# Point mutations in a minibinder against a DUF600 family protein

The target is a DUF600 family protein from Burkholderiales.

Target sequence: MKLPLSKFLTAAITVAGMVAPAPAQPVSQNMELMGAIAREIVNSGEPQGVDWVEVSAIFSLDADGDVNGSYGYVYDAQGQAHAAAFLEDPIEREVKAYRDWLLHKGRKGDKGLIKMLFQFNRQTRRVRADFEYEDPRRWQVTPANLDARIKELRPRLGTADGK

Starting binder sequence: MIEIDAKAERSDDHIFIDFSVGGEVVSKVMLQKAKSGKYKFAEEYDAKYGVQFDPKDISVDGDILTFSVVDKDDNVLQRKTVDLSN

This is the structural model for those sequences.
Amino acid sequence: MKLPLSKFLTAAITVAGMVAPAPAQPVSQNMELMGAIAREIVNSGEPQGVDWVEVSAIFSLDADGDVNGSYGYVYDAQGQAHAAAFLEDPIEREVKAYRDWLLHKGRKGDKGLIKMLFQFNRQTRRVRADFEYEDPRRWQVTPANLDARIKELRPRLGTADGK
Amino acid sequence: MIEIDAKAERSDDHIFIDFSVGGEVVSKVMLQKAKSGKYKFAEEYDAKYGVQFDPKDISVDGDILTFSVVDKDDNVLQRKTVDLSN
């Protein structure tokens, strides 16, 4: 049974199962494609010299599914944010592959997503993707909202709270 | 050729650029610092009309802004370098 293409909050639940040291479980194509994005973000080395735990990467996509913009933030164990540039060919190829797969699994005439918020925690190995189909201003960072938006974009894929 | 002016505001790992034509802001762009130390295109967060940029060609290195204006088929119409210092 195929997952509905437009409802990918469930993808985070599927990937959360990958963290457990249980008997081997099949990895869905959705989880493999999200894992590929996370792997290329890690392999990029962005940002240099930061020991980050979590990342929020925003990708803007054109009508053909090519990435035409990207920004992001990594967060260290103390929650300090650092800007990170993810407009790089290996990352863009995996984002396009994921977008194309999502569209292929949808119904004829479905819109392609125009913006993606991709979040990853490298300690818990959890991933999450949120999709925007209509509003290019979603998650937008401006001079006026910069500090608030960076805090708002922090993933909640974290470790168990320390109390 | 279109005469395009650029004004930048720097904030740590971000550069926000207002592009203007004839004194009117026509595009606002955010760049983020990459590992090379260059600032690369992140997002065009406000655009009115009439000017399209190649996102792969907008960057700042030191105080030097480089960008390309393209047509609807991504052909480069103009490529410009602007010194953002005085």

Every structure and every verdict on binding here comes from a computed prediction of the interface, not from measurement.

## Phenylalanine 16 to tyrosine

Mutating the binder's phenylalanine 16 to tyrosine is computed to be unfavorable. Phe16, on the second strand, rests against the target's Thr142, Pro143 and Leu146. Tyrosine adds only a hydroxyl, which may be costly to bury on this largely nonpolar patch, although the mutant cannot be placed reliably enough to tell. The starting design remains the parent sequence.

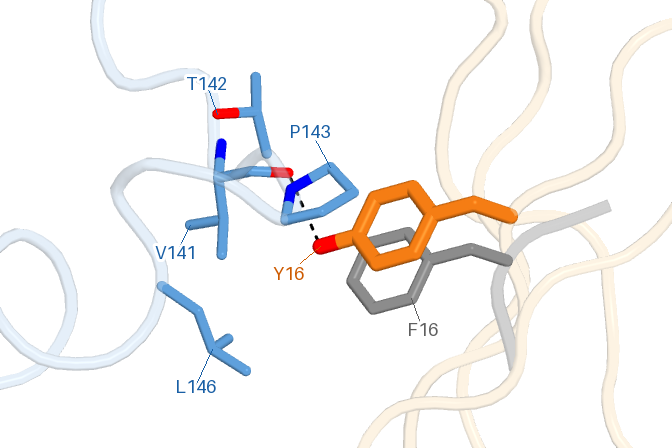
Phenylalanine 16 to tyrosine, with the old side chain in gray, the new one in orange, and target residues Val141, Thr142, Pro143 and Leu146 in blue. Throughout, dashed lines are the polar contacts of just the one model drawn; only those that persist from model to model count as bonds in the text.

## Glutamine 32 to tyrosine

The glutamine 32 to tyrosine mutant is far less likely to bind, by the model, and is set aside. On the binder's third strand, Gln32 lies against the target's Tyr71 and Ala83 and hydrogen bonds to the backbone of Gly72. The mutant has no dependable predicted arrangement, but a rigid ring is plausibly too bulky here.

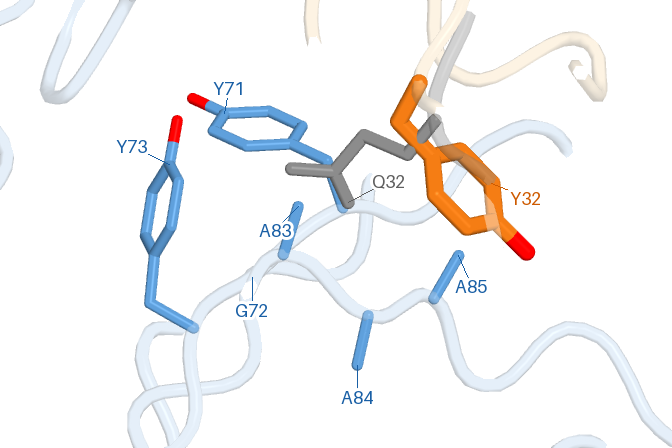
Glutamine 32 to tyrosine, with target residues Tyr71 to Tyr73 and Ala83 to Ala85.

## Tyrosine 45 to valine

Changing tyrosine 45 to valine is computed to be favorable. Tyr45, on the binder's fourth strand, touches the target's Gln140, Thr142 and Pro143, and its backbone hydrogen bonds to Gln140. Valine keeps only the packing against Gln140. Elsewhere, binder Glu9 reaches target Pro143, while binder Glu43 loses its hydrogen bond to target Tyr71.

These contacts do not readily explain the gain, though valine's preference for β-strands may contribute. Val45 enters the parent sequence.

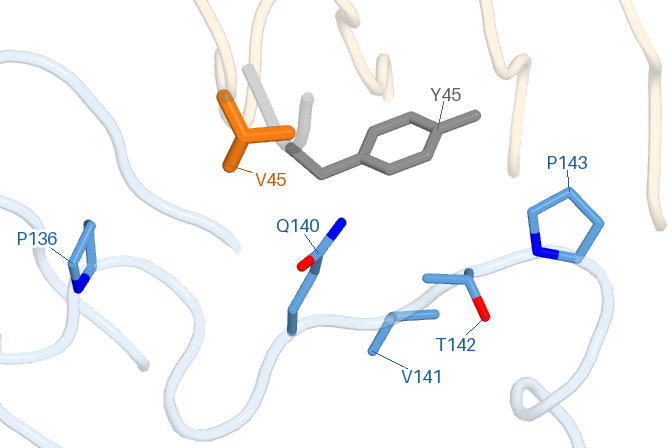
Tyrosine 45 to valine, with target residues Pro136 and Gln140 to Pro143.

## Phenylalanine 16 to tyrosine, with Val45 present

In the new parent sequence, phenylalanine 16 to tyrosine is computed to be strongly unfavorable. The binder's Phe16 now sits against the target's Val141, Thr142 and Pro143, and again the mutant's placement is uncertain. A penalty in both backgrounds suggests that the hydroxyl itself is poorly tolerated, and Phe16 stays.

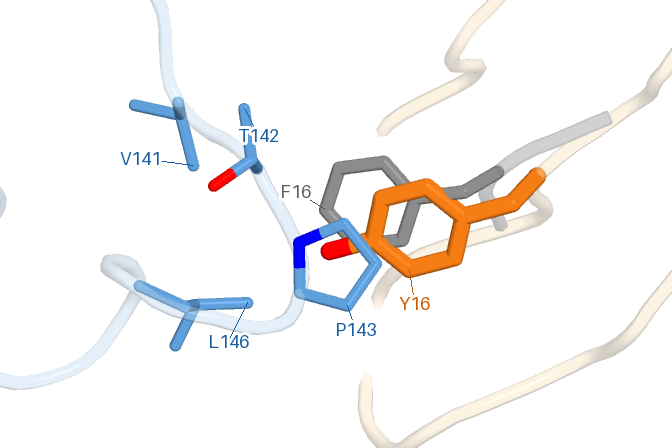
Phenylalanine 16 to tyrosine, laid onto the earlier design's pose, with target residues Val141, Thr142, Pro143 and Leu146.

## Glutamate 43 to leucine

By the model, mutating glutamate 43 to leucine makes binding much less likely. Glu43, on the binder's fourth strand, leans on the target's Tyr71 and forms a salt bridge with its Lys115. Leucine does neither and merely grazes target Ser60, while binder Val45 parts from target Gln140. The missing charge pair is a likely cause, and Glu43 is retained.

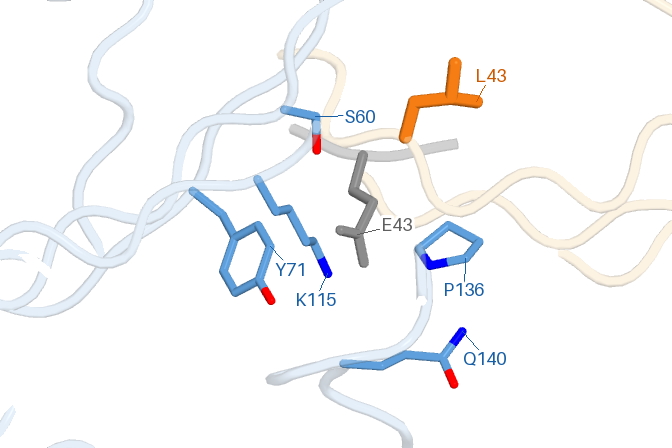
Glutamate 43 to leucine, with target residues Ser60, Tyr71, Lys115 and Gln140.

## Glutamine 32 to threonine

The glutamine 32 to threonine mutant is more likely to bind, by the model. In the parent sequence, Gln32 touches the target's Tyr71 and hydrogen bonds to its Tyr73 and the backbone of Gly72. Threonine trades these for packing against the target's Ala83, Ala84 and Ala85. Binder Lys40 gains a hydrogen bond to the backbone of target Leu87, and binder Phe41 also meets that leucine, although binder His14 loses touch with target Leu146.

A short side chain bearing a methyl group appears to suit the run of alanines, and may let neighboring residues settle closer. Thr32 is carried forward with Val45.

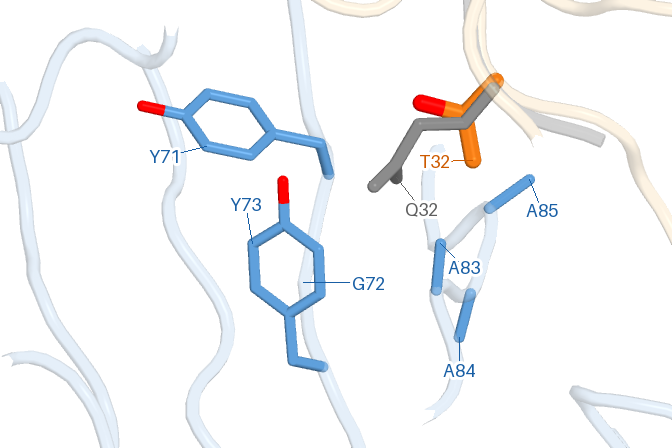
Glutamine 32 to threonine, with target residues Tyr71 to Tyr73 and Ala83 to Ala85.

## Alanine 42 to histidine

Alanine 42 to histidine is computed to be highly unfavorable. Ala42, on the binder's fourth strand, touches target Tyr71 and shares a backbone hydrogen bond with target Ser70, the kind of bond that pairs β-strands. Histidine contacts both residues but loses that bond. Binder Phe41 separates from target Gly69 and Leu87, and binder Glu43 from target Tyr71, though binder Pro55 reaches target Asn68. The ring probably wedges the strands apart, and Ala42 stays.

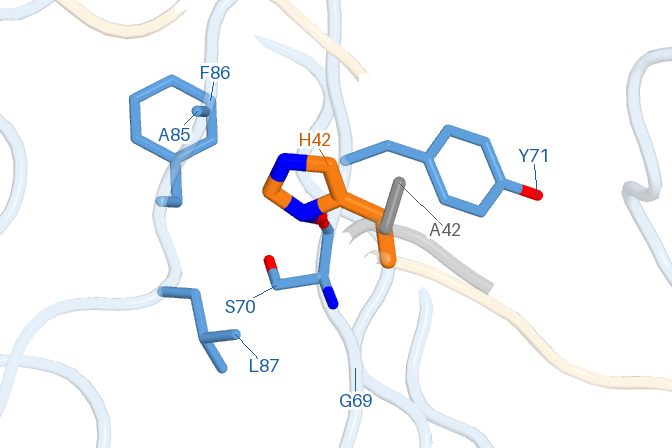
Alanine 42 to histidine, with target residues Gly69 to Tyr71 and Ala85 to Leu87.

## Lysine 35 to tyrosine

Changing lysine 35 to tyrosine leaves the design about as likely to bind, by the model. From a binder loop, Lys35 lies along the target's Glu46 and Gln48, hydrogen bonds to the backbone of Ser44, and bonds through its own backbone to Glu46. Tyrosine gives up the Ser44 bond, keeps the rest and adds contact with target Pro47. Binder Thr32 loses target Ala83 and Ala84, and binder Phe41 loses target Leu87. Gains and losses seem to cancel, and the parent sequence is unchanged.

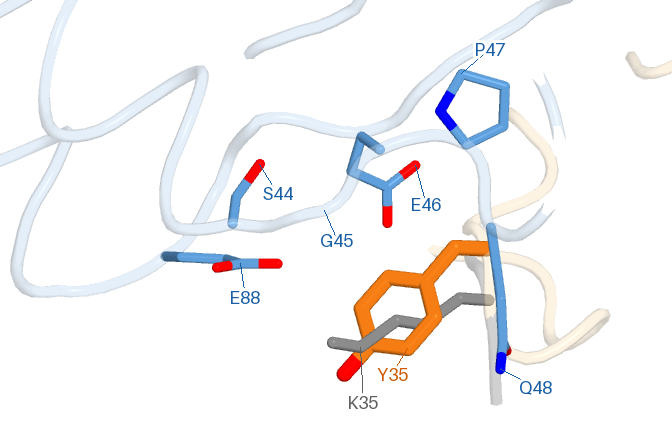
Lysine 35 to tyrosine, with target residues Ser44 to Gln48 and Glu88.

## Threonine 32 to tryptophan

The model makes the threonine 32 to tryptophan mutant far less likely to bind. Tryptophan retains threonine's contacts with the target's Ala83 to Ala85, extends across Tyr71 to Tyr73, and hydrogen bonds to the backbone of Ala84. Binder His14 and Val45 also gain contact with target Leu146 and Pro136, respectively.

However, binder Lys40 and Phe41 both release target Leu87, and binder Lys35 leaves target Gln48. A large ring can collect local contacts while apparently disturbing the wider fit, in keeping with the tyrosine result at this position. Thr32 remains.

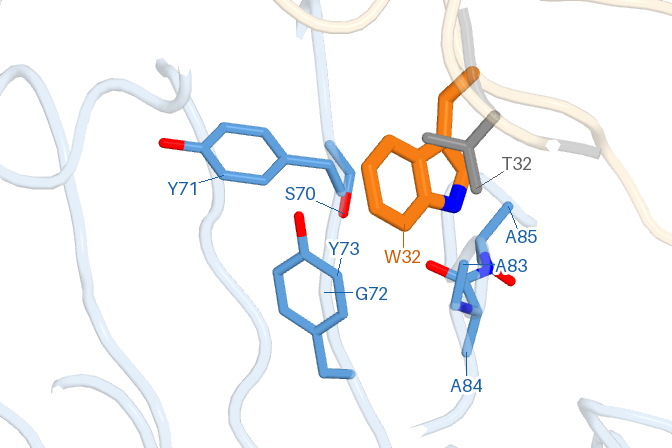
Threonine 32 to tryptophan, with target residues Ser70 to Tyr73 and Ala83 to Ala85.

## Alanine 34 to glutamate

Mutating alanine 34 to glutamate is computed to be unfavorable. Ala34, on the binder's third strand, only brushes the target's Glu46 and Ala85. Glutamate brings a negative charge close to that of Glu46, so repulsion is the simplest interpretation. Binder Phe41 also loses contact with target Leu87, and the mutation is dropped.

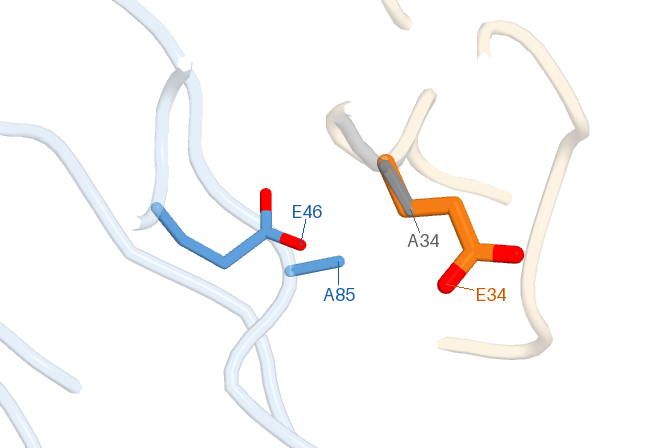
Alanine 34 to glutamate, with target residues Glu46 and Ala85.

## Phenylalanine 16 to isoleucine

With phenylalanine 16 changed to isoleucine, binding is much less likely, by the model. The binder's Phe16 covers the target's Val141, Thr142 and Pro143, whereas the mutant yields no trustworthy complex to inspect. Taken with the tyrosine mutants, this suggests that the site needs a side chain that is both flat and nonpolar. Phe16 is kept.

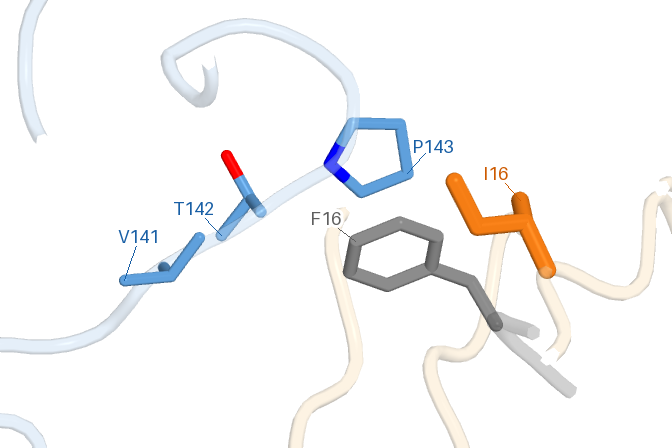
Phenylalanine 16 to isoleucine, with target residues Val141, Thr142 and Pro143.

## Lysine 35 to serine

Lysine 35 to serine is computed to be favorable. Serine preserves the binder's backbone hydrogen bond to target Glu46 and the contact with target Gln48. It loses lysine's bond to target Ser44 and its packing against Glu46, but forms new hydrogen bonds to Glu46 and the backbone of Gln48. Binder Thr32 slips away from target Ala83.

A short hydroxyl side chain may tie the two loops together with less loss of freedom than a long, flexible lysine. Ser35 joins Thr32 and Val45 in the parent sequence.

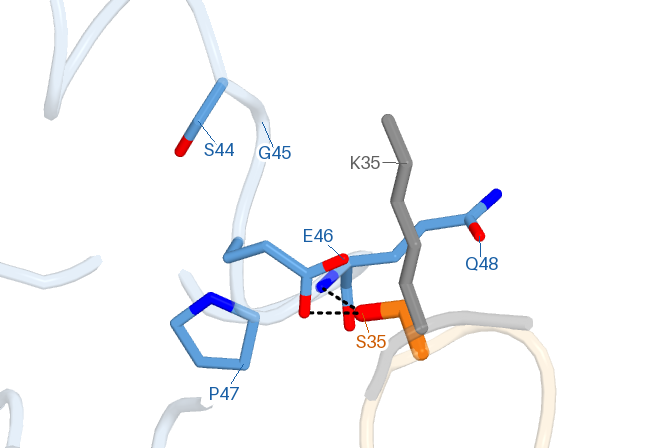
Lysine 35 to serine, with target residues Ser44 to Gln48.

## Alanine 42 to threonine

The alanine 42 to threonine mutant is far less likely to bind, by the model. Threonine keeps the backbone bond to target Ser70 and the contact with Tyr71, and adds packing against the target's Ser70 and Ala85. Binder Asp13 and Thr32 reach target Ala83, and binder Glu43 hydrogen bonds to target Tyr71. Meanwhile, binder Lys40 loses target Ala85, and binder Asp12 moves away from target Leu146 and the like-charged Asp147.

This mixed exchange does not explain so large a penalty, though a branched side chain may crowd the paired strands. The parent sequence keeps Ala42.

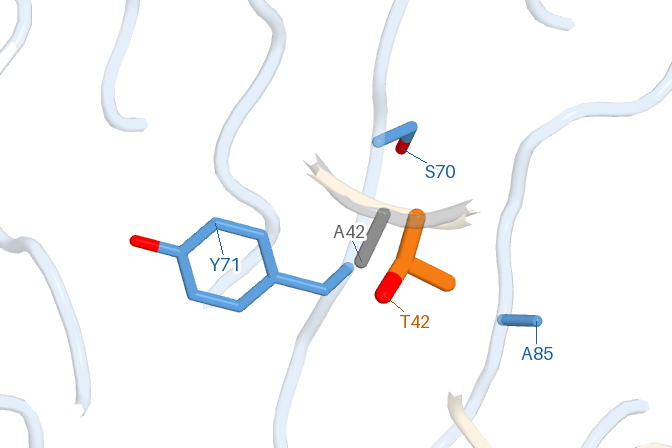
Alanine 42 to threonine, with target residues Ser70, Tyr71 and Ala85.

## Alanine 42 to serine

Changing alanine 42 to serine is computed to be roughly neutral. Like alanine, serine pairs its backbone with target Ser70 and touches target Tyr71. An extra hydrogen bond to the Ser70 backbone brings no evident benefit. Beside the histidine and threonine results, this implies that size matters more here than polarity. Ala42 stays.

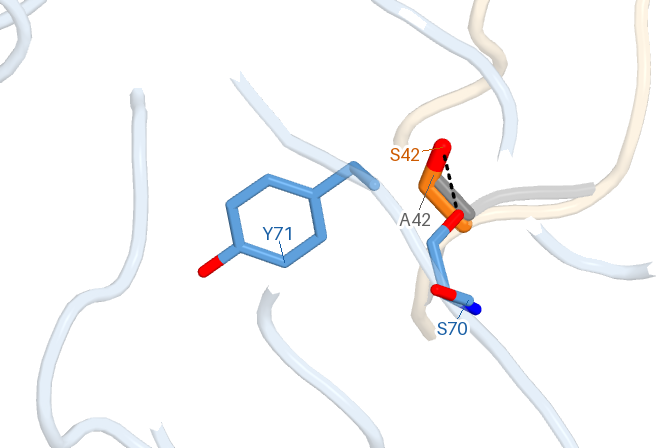
Alanine 42 to serine, with target residues Ser70 and Tyr71.

## Glutamate 43 to arginine

Glutamate 43 to arginine is computed to be strongly unfavorable. Arginine still meets the target's Tyr71, and adds contact with its Gln140 and a hydrogen bond to the backbone of Val141, but a positive side chain cannot form the salt bridge with target Lys115. Leucine shares this loss, which points to the negative charge as the important feature. Glu43 is retained.

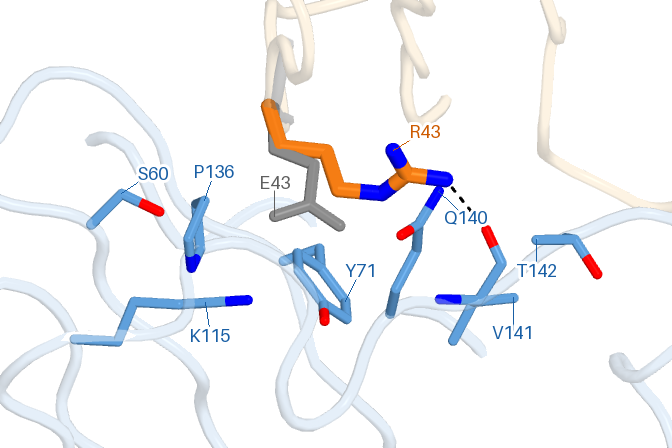
Glutamate 43 to arginine, with target residues Tyr71, Lys115, Gln140 and Val141.

## Histidine 14 to leucine

By the model, histidine 14 to leucine leaves the design much less likely to bind. His14, on the binder's second strand, both rests against target Tyr73 and hydrogen bonds to it. Leucine only skims the target's Tyr73, Ala83, Val141 and Leu146. The binder's Asp12, Thr32 and Lys40 also lose contact with target Leu146, Ala84 and Ala85, respectively. His14 seems to anchor this region, and it is kept.

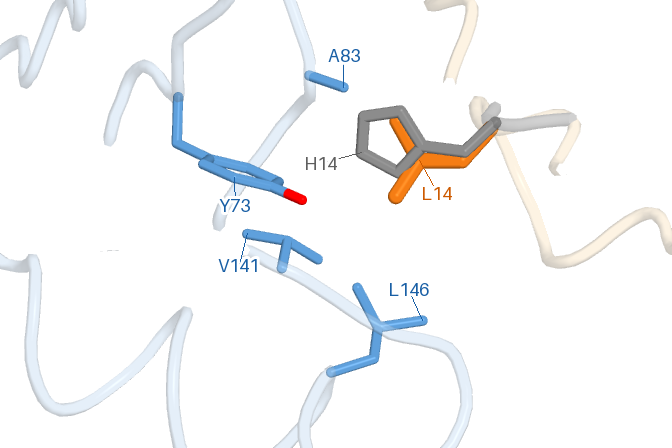
Histidine 14 to leucine, with target residues Tyr73, Ala83, Val141 and Leu146.

## Threonine 32 to glutamine

Returning threonine 32 to glutamine is computed to be highly unfavorable. Glutamine exchanges contact with the target's Ala84 and Ala85 for Tyr71, Ala83 and a hydrogen bond to the Gly72 backbone, and binder His14 regains target Leu146. Binder Lys40, however, loses both its contact with target Ala85 and its bond to target Leu87. Tryptophan breaks the same bond, so threonine may help partly by leaving the binder's Lys40 within reach of the target. Thr32 stays.

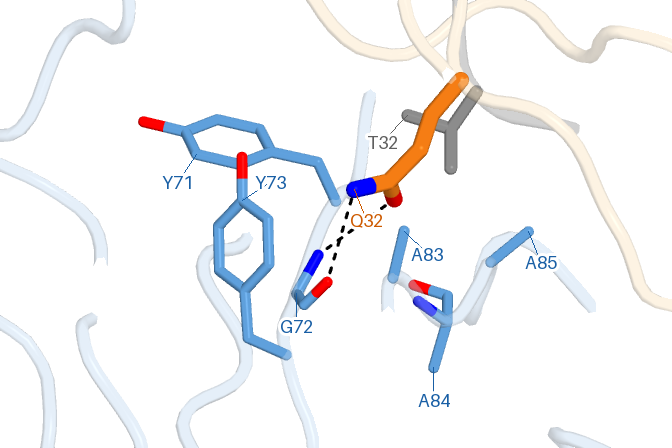
Threonine 32 to glutamine, with target residues Tyr71 to Tyr73 and Ala83 to Ala85.

## Histidine 14 to phenylalanine

The histidine 14 to phenylalanine mutant is far less likely to bind, by the model, and is not carried forward. Phenylalanine touches the target's Tyr73, Ala83 and Leu146 but cannot make histidine's hydrogen bond to Tyr73. Binder Thr32 shifts from target Ala84 to Tyr71, and binder Lys40 loses target Ala85. As with leucine, nonpolar contact appears to be no substitute for the hydrogen bond.

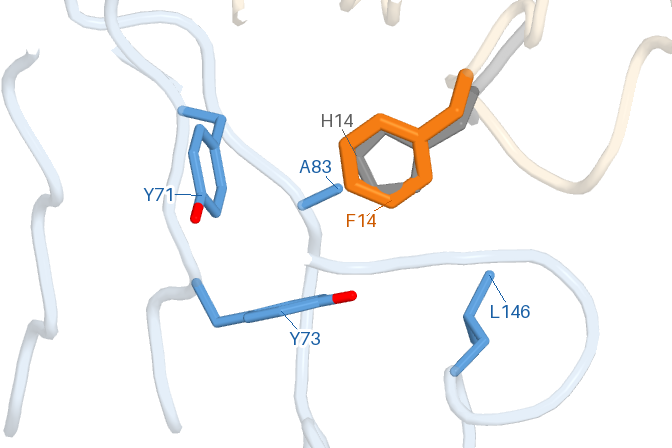
Histidine 14 to phenylalanine, with target residues Tyr71, Tyr73, Ala83 and Leu146.

## The final design

The best design combines tyrosine 45 to valine, glutamine 32 to threonine and lysine 35 to serine. By the model, it is far more likely to bind than the starting design, and its interface is predicted with confidence.

Final binder sequence: MIEIDAKAERSDDHIFIDFSVGGEVVSKVMLTKASSGKYKFAEEVDAKYGVQFDPKDISVDGDILTFSVVDKDDNVLQRKTVDLSN

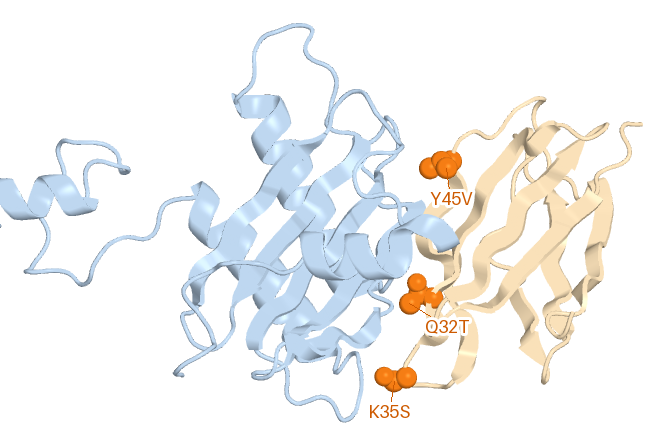
The whole final complex, with the target in pale blue, the binder in pale orange, and the side chains that differ from the start as orange spheres.

## What this target wants from a binder

The predictions favor a binder whose fourth strand pairs with the target backbone at Ser70, supported by binder Met30 against target Tyr71 and Val141 and binder Phe41 against target Asn68 and Gly69. On that strand, they favor alanine or serine at position 42, glutamate at 43 to meet target Lys115, and valine over tyrosine at 45.

On the binder's second strand, they favor histidine at 14, to hydrogen bond with target Tyr73, and phenylalanine at 16, to cover target Val141 to Pro143. Short hydroxyl-bearing side chains do best among those tried at binder positions 32 and 35: threonine against the target's Ala84 and Ala85, and serine bonding to its Glu46 and Gln48.

The binder changes to avoid, by these predictions, are a large ring or glutamine at 32, histidine or threonine at 42, loss of the negative charge at 43, nonpolar replacements at 14, tyrosine or isoleucine at 16, and a negative charge at 34 beside the target's Glu46.